Interviewer: What stands out at this site on the Streptomyces acyltransferase?

Designer: A tryptophan on one of the target's strands, where two loops of our nanobody meet. All the structures and binding outcomes here are computed predictions, with no measurements behind them.

Interviewer: The target sequence is: MSTLLIGCWSKDGATLSITASHQVADGDQAAINALTRPAFTNGANWAWEFDVDDHRRAVQRAYEENAHDDDTWVDDTAEYFEPVTY

The starting nanobody, numbered sequentially rather than by an antibody scheme, is: QLQLVESGGGLVQPGGSLRLSCEASGLTFYFMTMGWYRQAPGKQRELVAFIDLFGDANYADSVKGRFTISRDNAKNTVYLQMNSLRPEDTAIYYCAASKIRDDPGRGYWGKGTPVTVSS

Predicted starting complex, target first:
Amino acid sequence: MSTLLIGCWSKDGATLSITASHQVADGDQAAINALTRPAFTNGANWAWEFDVDDHRRAVQRAYEENAHDDDTWVDDTAEYFEPVTY
Amino acid sequence: QLQLVESGGGLVQPGGSLRLSCEASGLTFYFMTMGWYRQAPGKQRELVAFIDLFGDANYADSVKGRFTISRDNAKNTVYLQMNSLRPEDTAIYYCAASKIRDDPGRGYWGKGTPVTVSS
Repeated sequence: MSTLLIGCWSKDGATLSITASHQVADGDQAAINALTRPAFTNGANWAWEFDVDDHRRAVQRAYEENAHDDDTWVDDTAEYFEPVTY
Repeated sequence: QLQLVESGGGLVQPGGSLRLSCEASGLTFYFMTMGWYRQAPGKQRELVAFIDLFGDANYADSVKGRFTISRDNAKNTVYLQMNSLRPEDTAIYYCAASKIRDDPGRGYWGKGTPVTVSS
């Protein structure tokens, strides 16, 4: 199982706001598209699958992979949404 | 880090065709929005086309109907099929990749492949 994170980069590229988190089978592109396409219709512009089965670990990975110069912020707002377990 | 390597450029007569390729290595290619930009001498770099993770393509007005962007996720490669080439298509063509769906220029860049359309 992997964690799919969905979120939004701000216009200036300084903030990644994580707005949704889903457990998916590893590399299940159909499941990923079914979750991501509606979110992108509603304003998301970023999605990434992490090979961890825990939301908090996935957010840490997103920080490590995207916060290159200490001027990038990752904001986990997914606490307002229930995780989807498949 | 993602590395992008373009190929397929060259000299072609007006009305001819070329197919550019860009092979990506590194980060997971599937989630990247992939695009092609071009820069003619003395001009600013401009967006030609991009394709998102769903395979949805977008084109500059100047190339609609002549150019087709596509991607092959199994080969980590994005293509630009350029048909009905015109002298004004002469430029260095750059592959670009971004984690941001609708902004392919905010990420990684290749070194470019030159295209010359001339008699």

Is this binder improved by changing phenylalanine 31 to valine?

Designer: It appears not; predicted binding worsens. Phe31, in CDR1, lies against the target's Leu4, Ile32, Ala47, Trp48 and Glu49. Valine is probably too short to span that largely nonpolar patch, though the mutant gives no reliable pose to inspect.

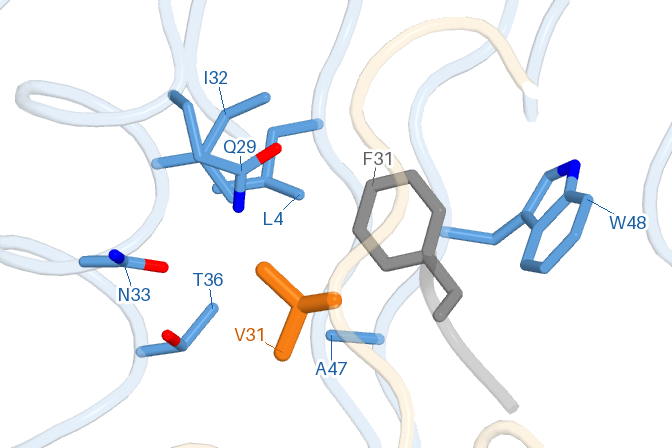
Phenylalanine 31 to valine, with the old side chain gray, the new one orange, and target residues including Leu4, Ile32 and Trp48 blue. Only one of the repeated predictions is pictured each time, with dashes for its possible hydrogen bonds; only those that persist from model to model count as bonds in the text.

Interviewer: Does arginine 101 to leucine leave affinity intact?

Designer: Yes, predicted affinity holds. Either residue at this CDR3 position touches the target's Phe40 and Asn45 and makes a backbone-to-backbone hydrogen bond with Asn45, so the charge seems dispensable. With no gain, arginine stays.

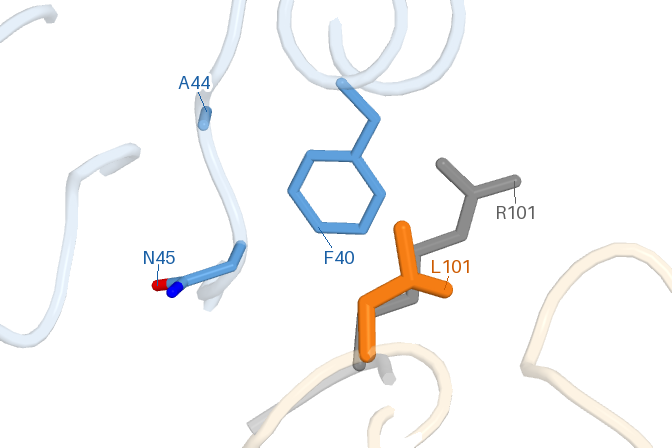
Arginine 101 to leucine, beside target Phe40 and Asn45.

Interviewer: Give a verdict on phenylalanine 54 to isoleucine with lysine 99 to phenylalanine: tighter, looser or the same?

Designer: Looser, by prediction. Phe54 in CDR2 rests on the target helix bearing Asn33, Thr36, Arg37 and Phe40, while Lys99 in CDR3 touches target Trp48 and hydrogen-bonds to Asn66. The mutant cannot be placed with confidence, and either mutation could be responsible.

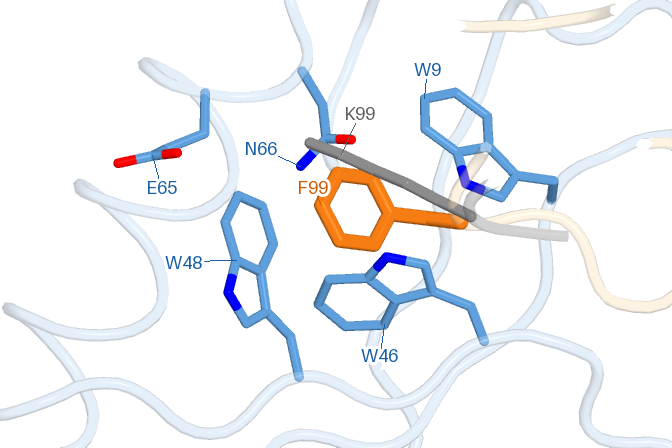
Lysine 99 to phenylalanine, near target Trp9, Trp48 and Asn66.

Interviewer: Does leucine 53 to methionine help or hurt?

Designer: It helps in the model. Leu53 in CDR2 contacts the target's Phe40, and methionine reaches Thr36 as well. Its longer, flexible chain may follow the helix surface better. This mutant becomes the current lead.

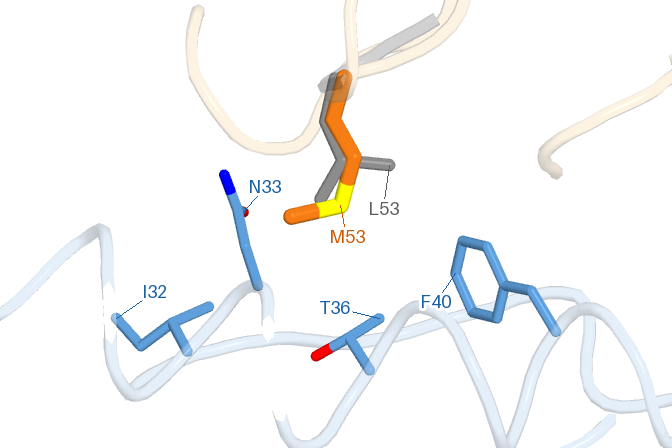
Leucine 53 to methionine, beside target Thr36 and Phe40.

Interviewer: Relative to the current lead, is phenylalanine 54 to arginine with arginine 101 to threonine tighter or looser?

Designer: Far looser, as computed. The ring against the target helix is gone, as is the long side chain beside target Phe40 and Asn45, and no dependable pose emerges. Arginine might be repelled by the target's Arg37, but this pair cannot separate the causes.

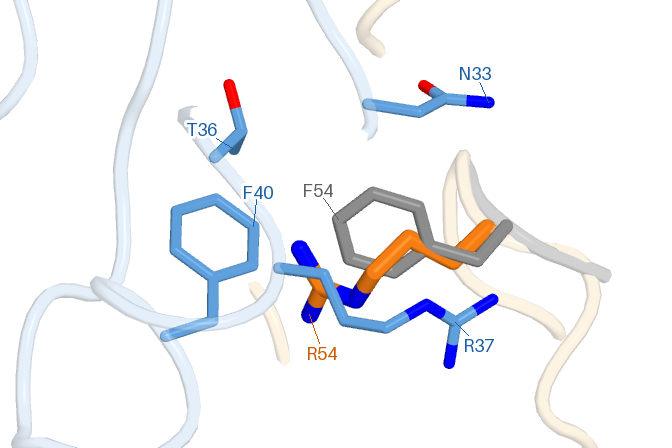
Phenylalanine 54 to arginine, laid onto the earlier design's pose near target Arg37 and Phe40.

Interviewer: Is the binder improved by phenylalanine 31 to tryptophan?

Designer: It appears not; modelled binding worsens sharply, and the pose is uncertain. The larger ring may not fit between the target's Leu4, Ile32 and Trp48. Taken with valine, that suggests a space sized for phenylalanine.

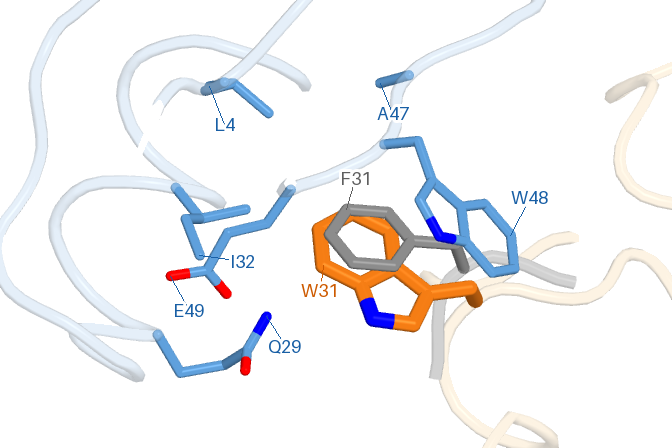
Phenylalanine 31 to tryptophan, among target Leu4, Ile32 and Trp48.

Interviewer: Does lysine 99 to isoleucine preserve affinity?

Designer: Yes, it is expected to. The hydrogen bond to target Asn66 disappears, but isoleucine touches the target's Trp9 and Trp46 as well as Trp48. Added nonpolar contact plausibly offsets the lost bond. The current lead keeps lysine.

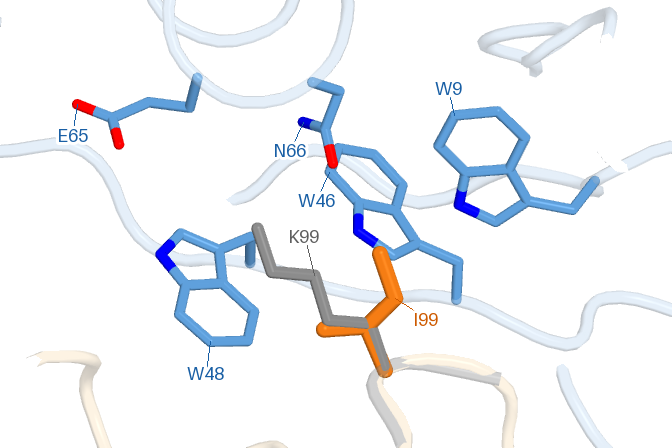
Lysine 99 to isoleucine, near target Trp9, Trp46, Trp48 and Asn66.

Interviewer: What is the verdict on methionine 32 to leucine?

Designer: Tighter, in the prediction. Both residues sit in CDR1 against the target's Trp48. Compared with the current lead, binder Leu27 gains contact with that ring, and binder Tyr30 gains a hydrogen bond to the backbone of target Gln29. The less flexible leucine may help seat the loop, and it is carried forward.

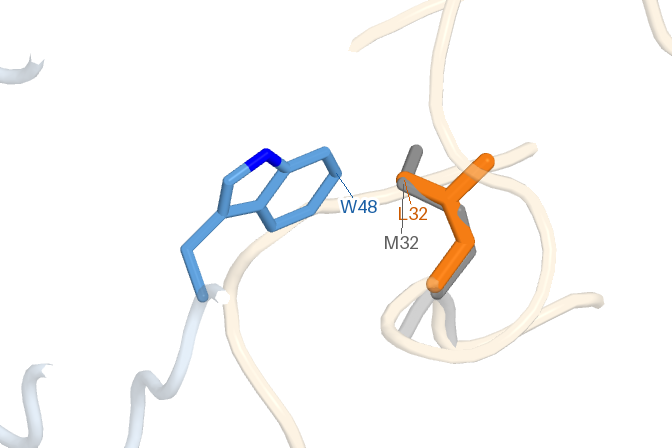
Methionine 32 to leucine, against target Trp48.

Interviewer: Does threonine 28 to aspartate help or hurt?

Designer: Neither, as modelled. This CDR1 position still touches target Trp48. Aspartate brings a negative charge close to the target's Glu49 with no evident cost, perhaps because water screens it. Threonine stays.

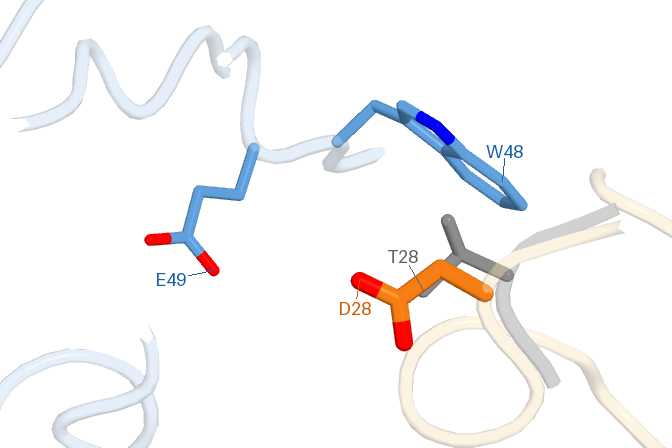
Threonine 28 to aspartate, beside target Trp48 and Glu49.

Interviewer: Against the current lead, is leucine 32 to histidine tighter or looser?

Designer: It is predicted to be looser. Histidine still meets target Trp48, but binder Leu27 loses that ring and binder Tyr30 loses its bond to the target's Gln29 backbone. A polar ring may seat CDR1 less well.

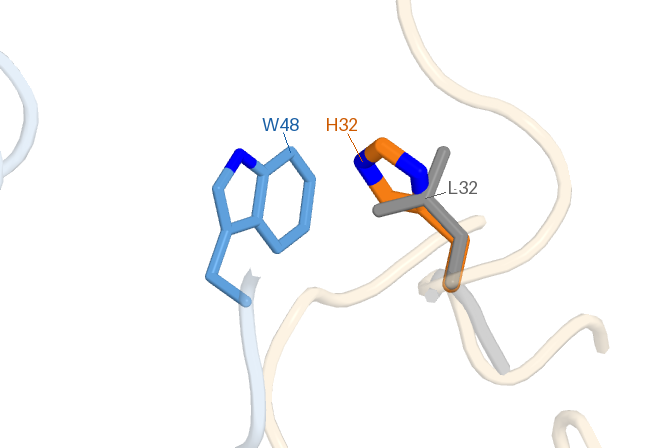
Leucine 32 to histidine, against target Trp48.

Interviewer: Is the binder improved by tyrosine 30 to arginine with arginine 106 to phenylalanine?

Designer: It appears not; computed binding weakens. In CDR1, Tyr30 hydrogen-bonds to the target's Asn33 and Gln29 backbone. Arginine still touches and bonds to Gln29, but trades Asn33 for a salt bridge with target Glu49. In CDR3, Arg106 bonds to the backbone of target Lys11, whereas phenylalanine finds no lasting partner. The losses seem to outweigh the salt bridge, though neither mutation is tested alone.

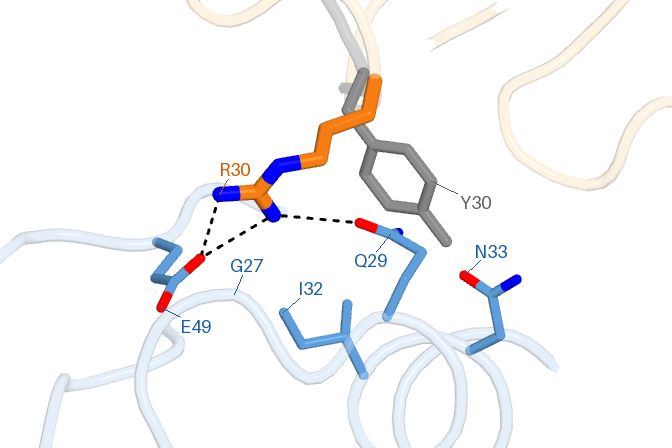
Tyrosine 30 to arginine, near target Gln29, Asn33 and Glu49.

Interviewer: Does methionine 53 to alanine leave affinity intact?

Designer: No, predicted affinity drops steeply, and there is no trustworthy pose. Methionine covers the target's Thr36 and Phe40, which alanine's methyl group presumably cannot reach.

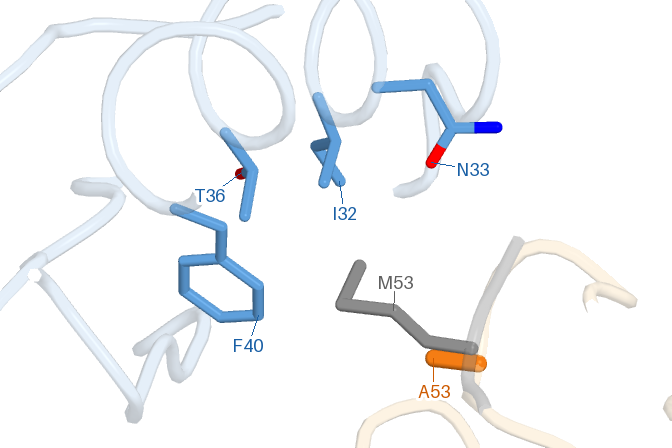
Methionine 53 to alanine, laid onto the earlier design's pose beside target Thr36 and Phe40.

Interviewer: Your verdict on leucine 32 to tryptophan with isoleucine 100 to asparagine?

Designer: Tighter, by prediction. Binder position 32 stays against target Trp48. In CDR3, Ile100 touches the target's Trp9 and Asn45; asparagine keeps Trp9 and hydrogen-bonds to Asn45, which binder Asp102 now also touches and bonds to. Meanwhile, the binder's Leu27, Tyr30 and Met53 lose their links to target Trp48, the Gln29 backbone and Phe40, respectively. The pair becomes the current lead, though this comparison cannot divide the credit.

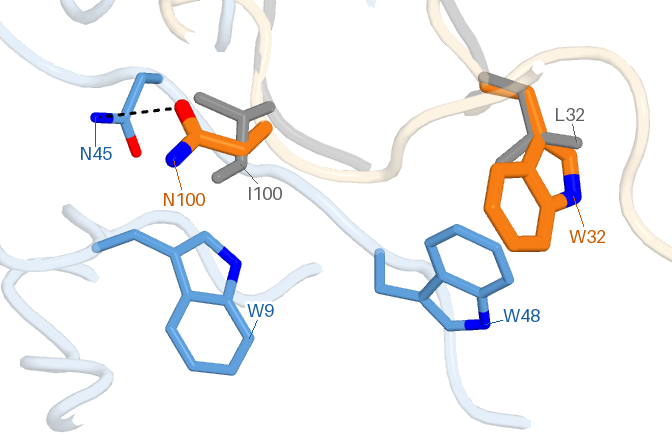
Isoleucine 100 to asparagine and leucine 32 to tryptophan, with target Trp9, Asn45 and Trp48.

Interviewer: Does returning asparagine 100 to isoleucine help or hurt?

Designer: It hurts badly in the model. Binder Met53 regains target Phe40, but binder positions 100 and 102 both lose their hydrogen bonds to target Asn45. This isolates asparagine's contribution, which probably comes from that polar network.

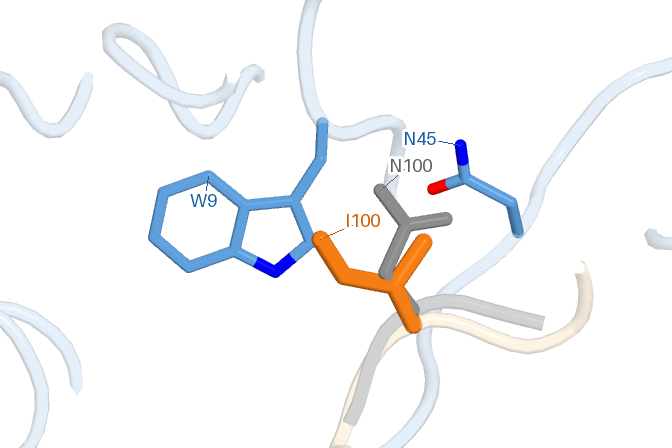
Asparagine 100 to isoleucine, beside target Trp9 and Asn45.

Interviewer: Relative to the current lead, is asparagine 100 to phenylalanine tighter or looser?

Designer: Much looser, as predicted. The ring touches target Trp9 but cannot supply the hydrogen bond to Asn45, and binder Asp102 no longer nestles against Asn45 either. Nonpolar bulk seems a poor substitute for the amide.

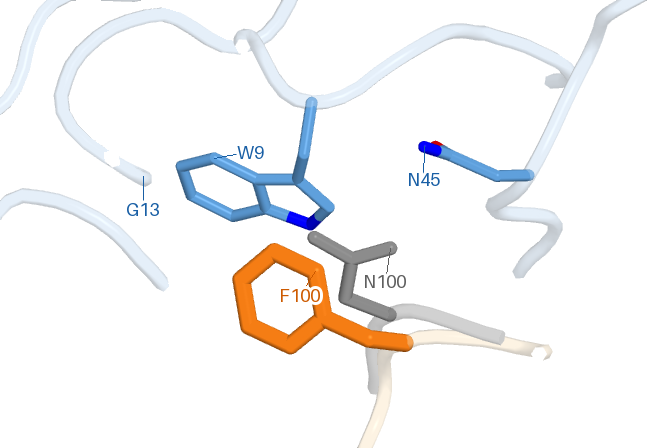
Asparagine 100 to phenylalanine, near target Trp9, Gly13 and Asn45.

Interviewer: Is the binder improved by returning tryptophan 32 to leucine?

Designer: It appears so; predicted binding tightens. Both residues touch target Trp48, so the contacts don't explain why. The earlier pair's gain therefore seems to come from Asn100, despite the tryptophan. This mutant is now the current lead.

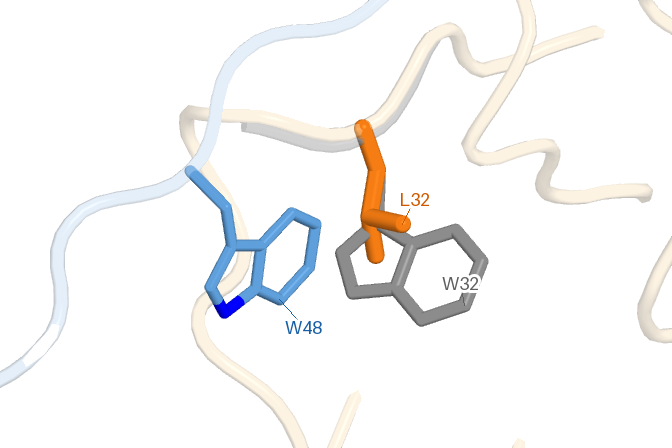
Tryptophan 32 to leucine, against target Trp48.

Interviewer: Does asparagine 100 to proline leave affinity intact?

Designer: No, computed affinity falls a long way, with no convincing pose. Asparagine touches target Trp9 and bonds to Asn45. Proline lacks its side-chain amide and may also distort the loop beside binder Arg101, whose backbone pairs with the target's.

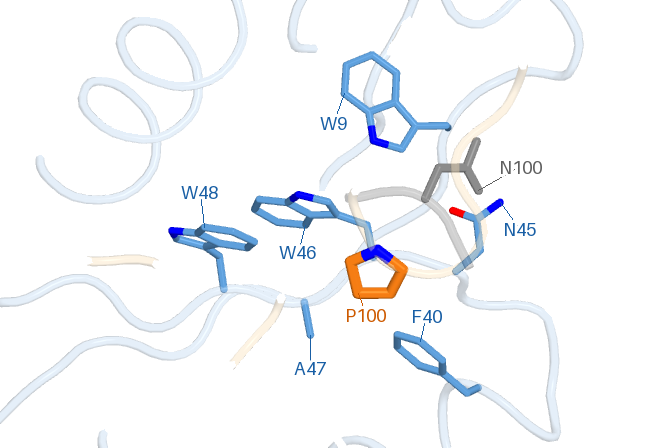
Asparagine 100 to proline, near target Trp9, Asn45 and Trp46.

Interviewer: And the verdict on phenylalanine 54 to asparagine?

Designer: Far looser, according to the prediction, and the binder's placement is unresolved. A small polar group probably cannot replace the ring lying across the target's Asn33, Thr36, Arg37 and Phe40. Here the loss traces to position 54 alone.

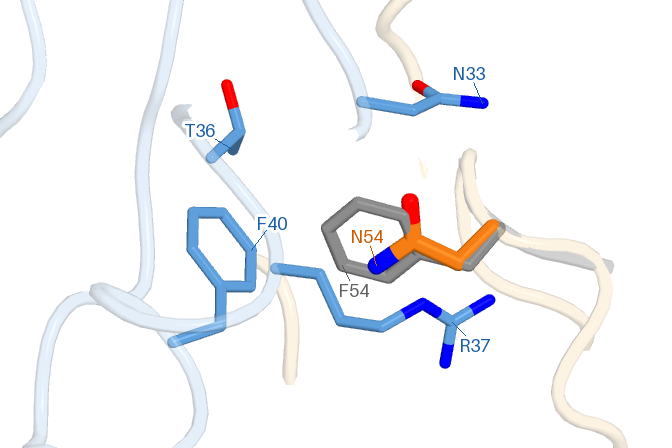
Phenylalanine 54 to asparagine, laid onto the earlier design's pose beside target Asn33, Thr36, Arg37 and Phe40.

Interviewer: Which design comes out best overall?

Designer: The one combining methionine 32 to leucine, leucine 53 to methionine and isoleucine 100 to asparagine. It is predicted to bind far better than the start, with a confidently modelled interface.

Its sequence is: QLQLVESGGGLVQPGGSLRLSCEASGLTFYFLTMGWYRQAPGKQRELVAFIDMFGDANYADSVKGRFTISRDNAKNTVYLQMNSLRPEDTAIYYCAASKNRDDPGRGYWGKGTPVTVSS

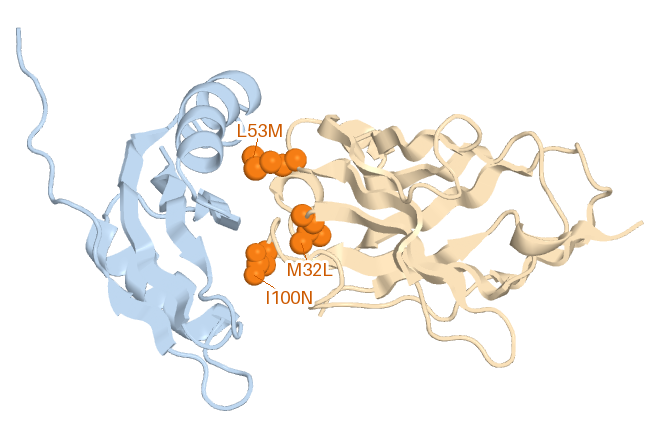
The whole final complex, with the target pale blue, the binder pale orange and the side chains that differ from the start as orange spheres.

Interviewer: So what does this target want from a binder?

Designer: The predictions favor well-fitted nonpolar side chains in CDR1 and CDR2, and a polar one in CDR3. In CDR1, Phe31 fills the patch by the target's Leu4, Ile32 and Trp48, while leucine at 32 suits Trp48 better than methionine, histidine or tryptophan. In CDR2, Met53 and Phe54 cover the target helix, and Asp56 forms a salt bridge with its Arg37, although no mutant tests that. In CDR3, Asn100, Asp102 and the backbone of Arg101 hydrogen-bond to the target's Asn45.

Binder positions 28, 99 and 101 each tolerate the single substitution tried, without gain. The predictions argue against shrinking or enlarging Phe31, trimming Met53 to alanine, removing the ring at 54, or putting a nonpolar residue or proline at 100.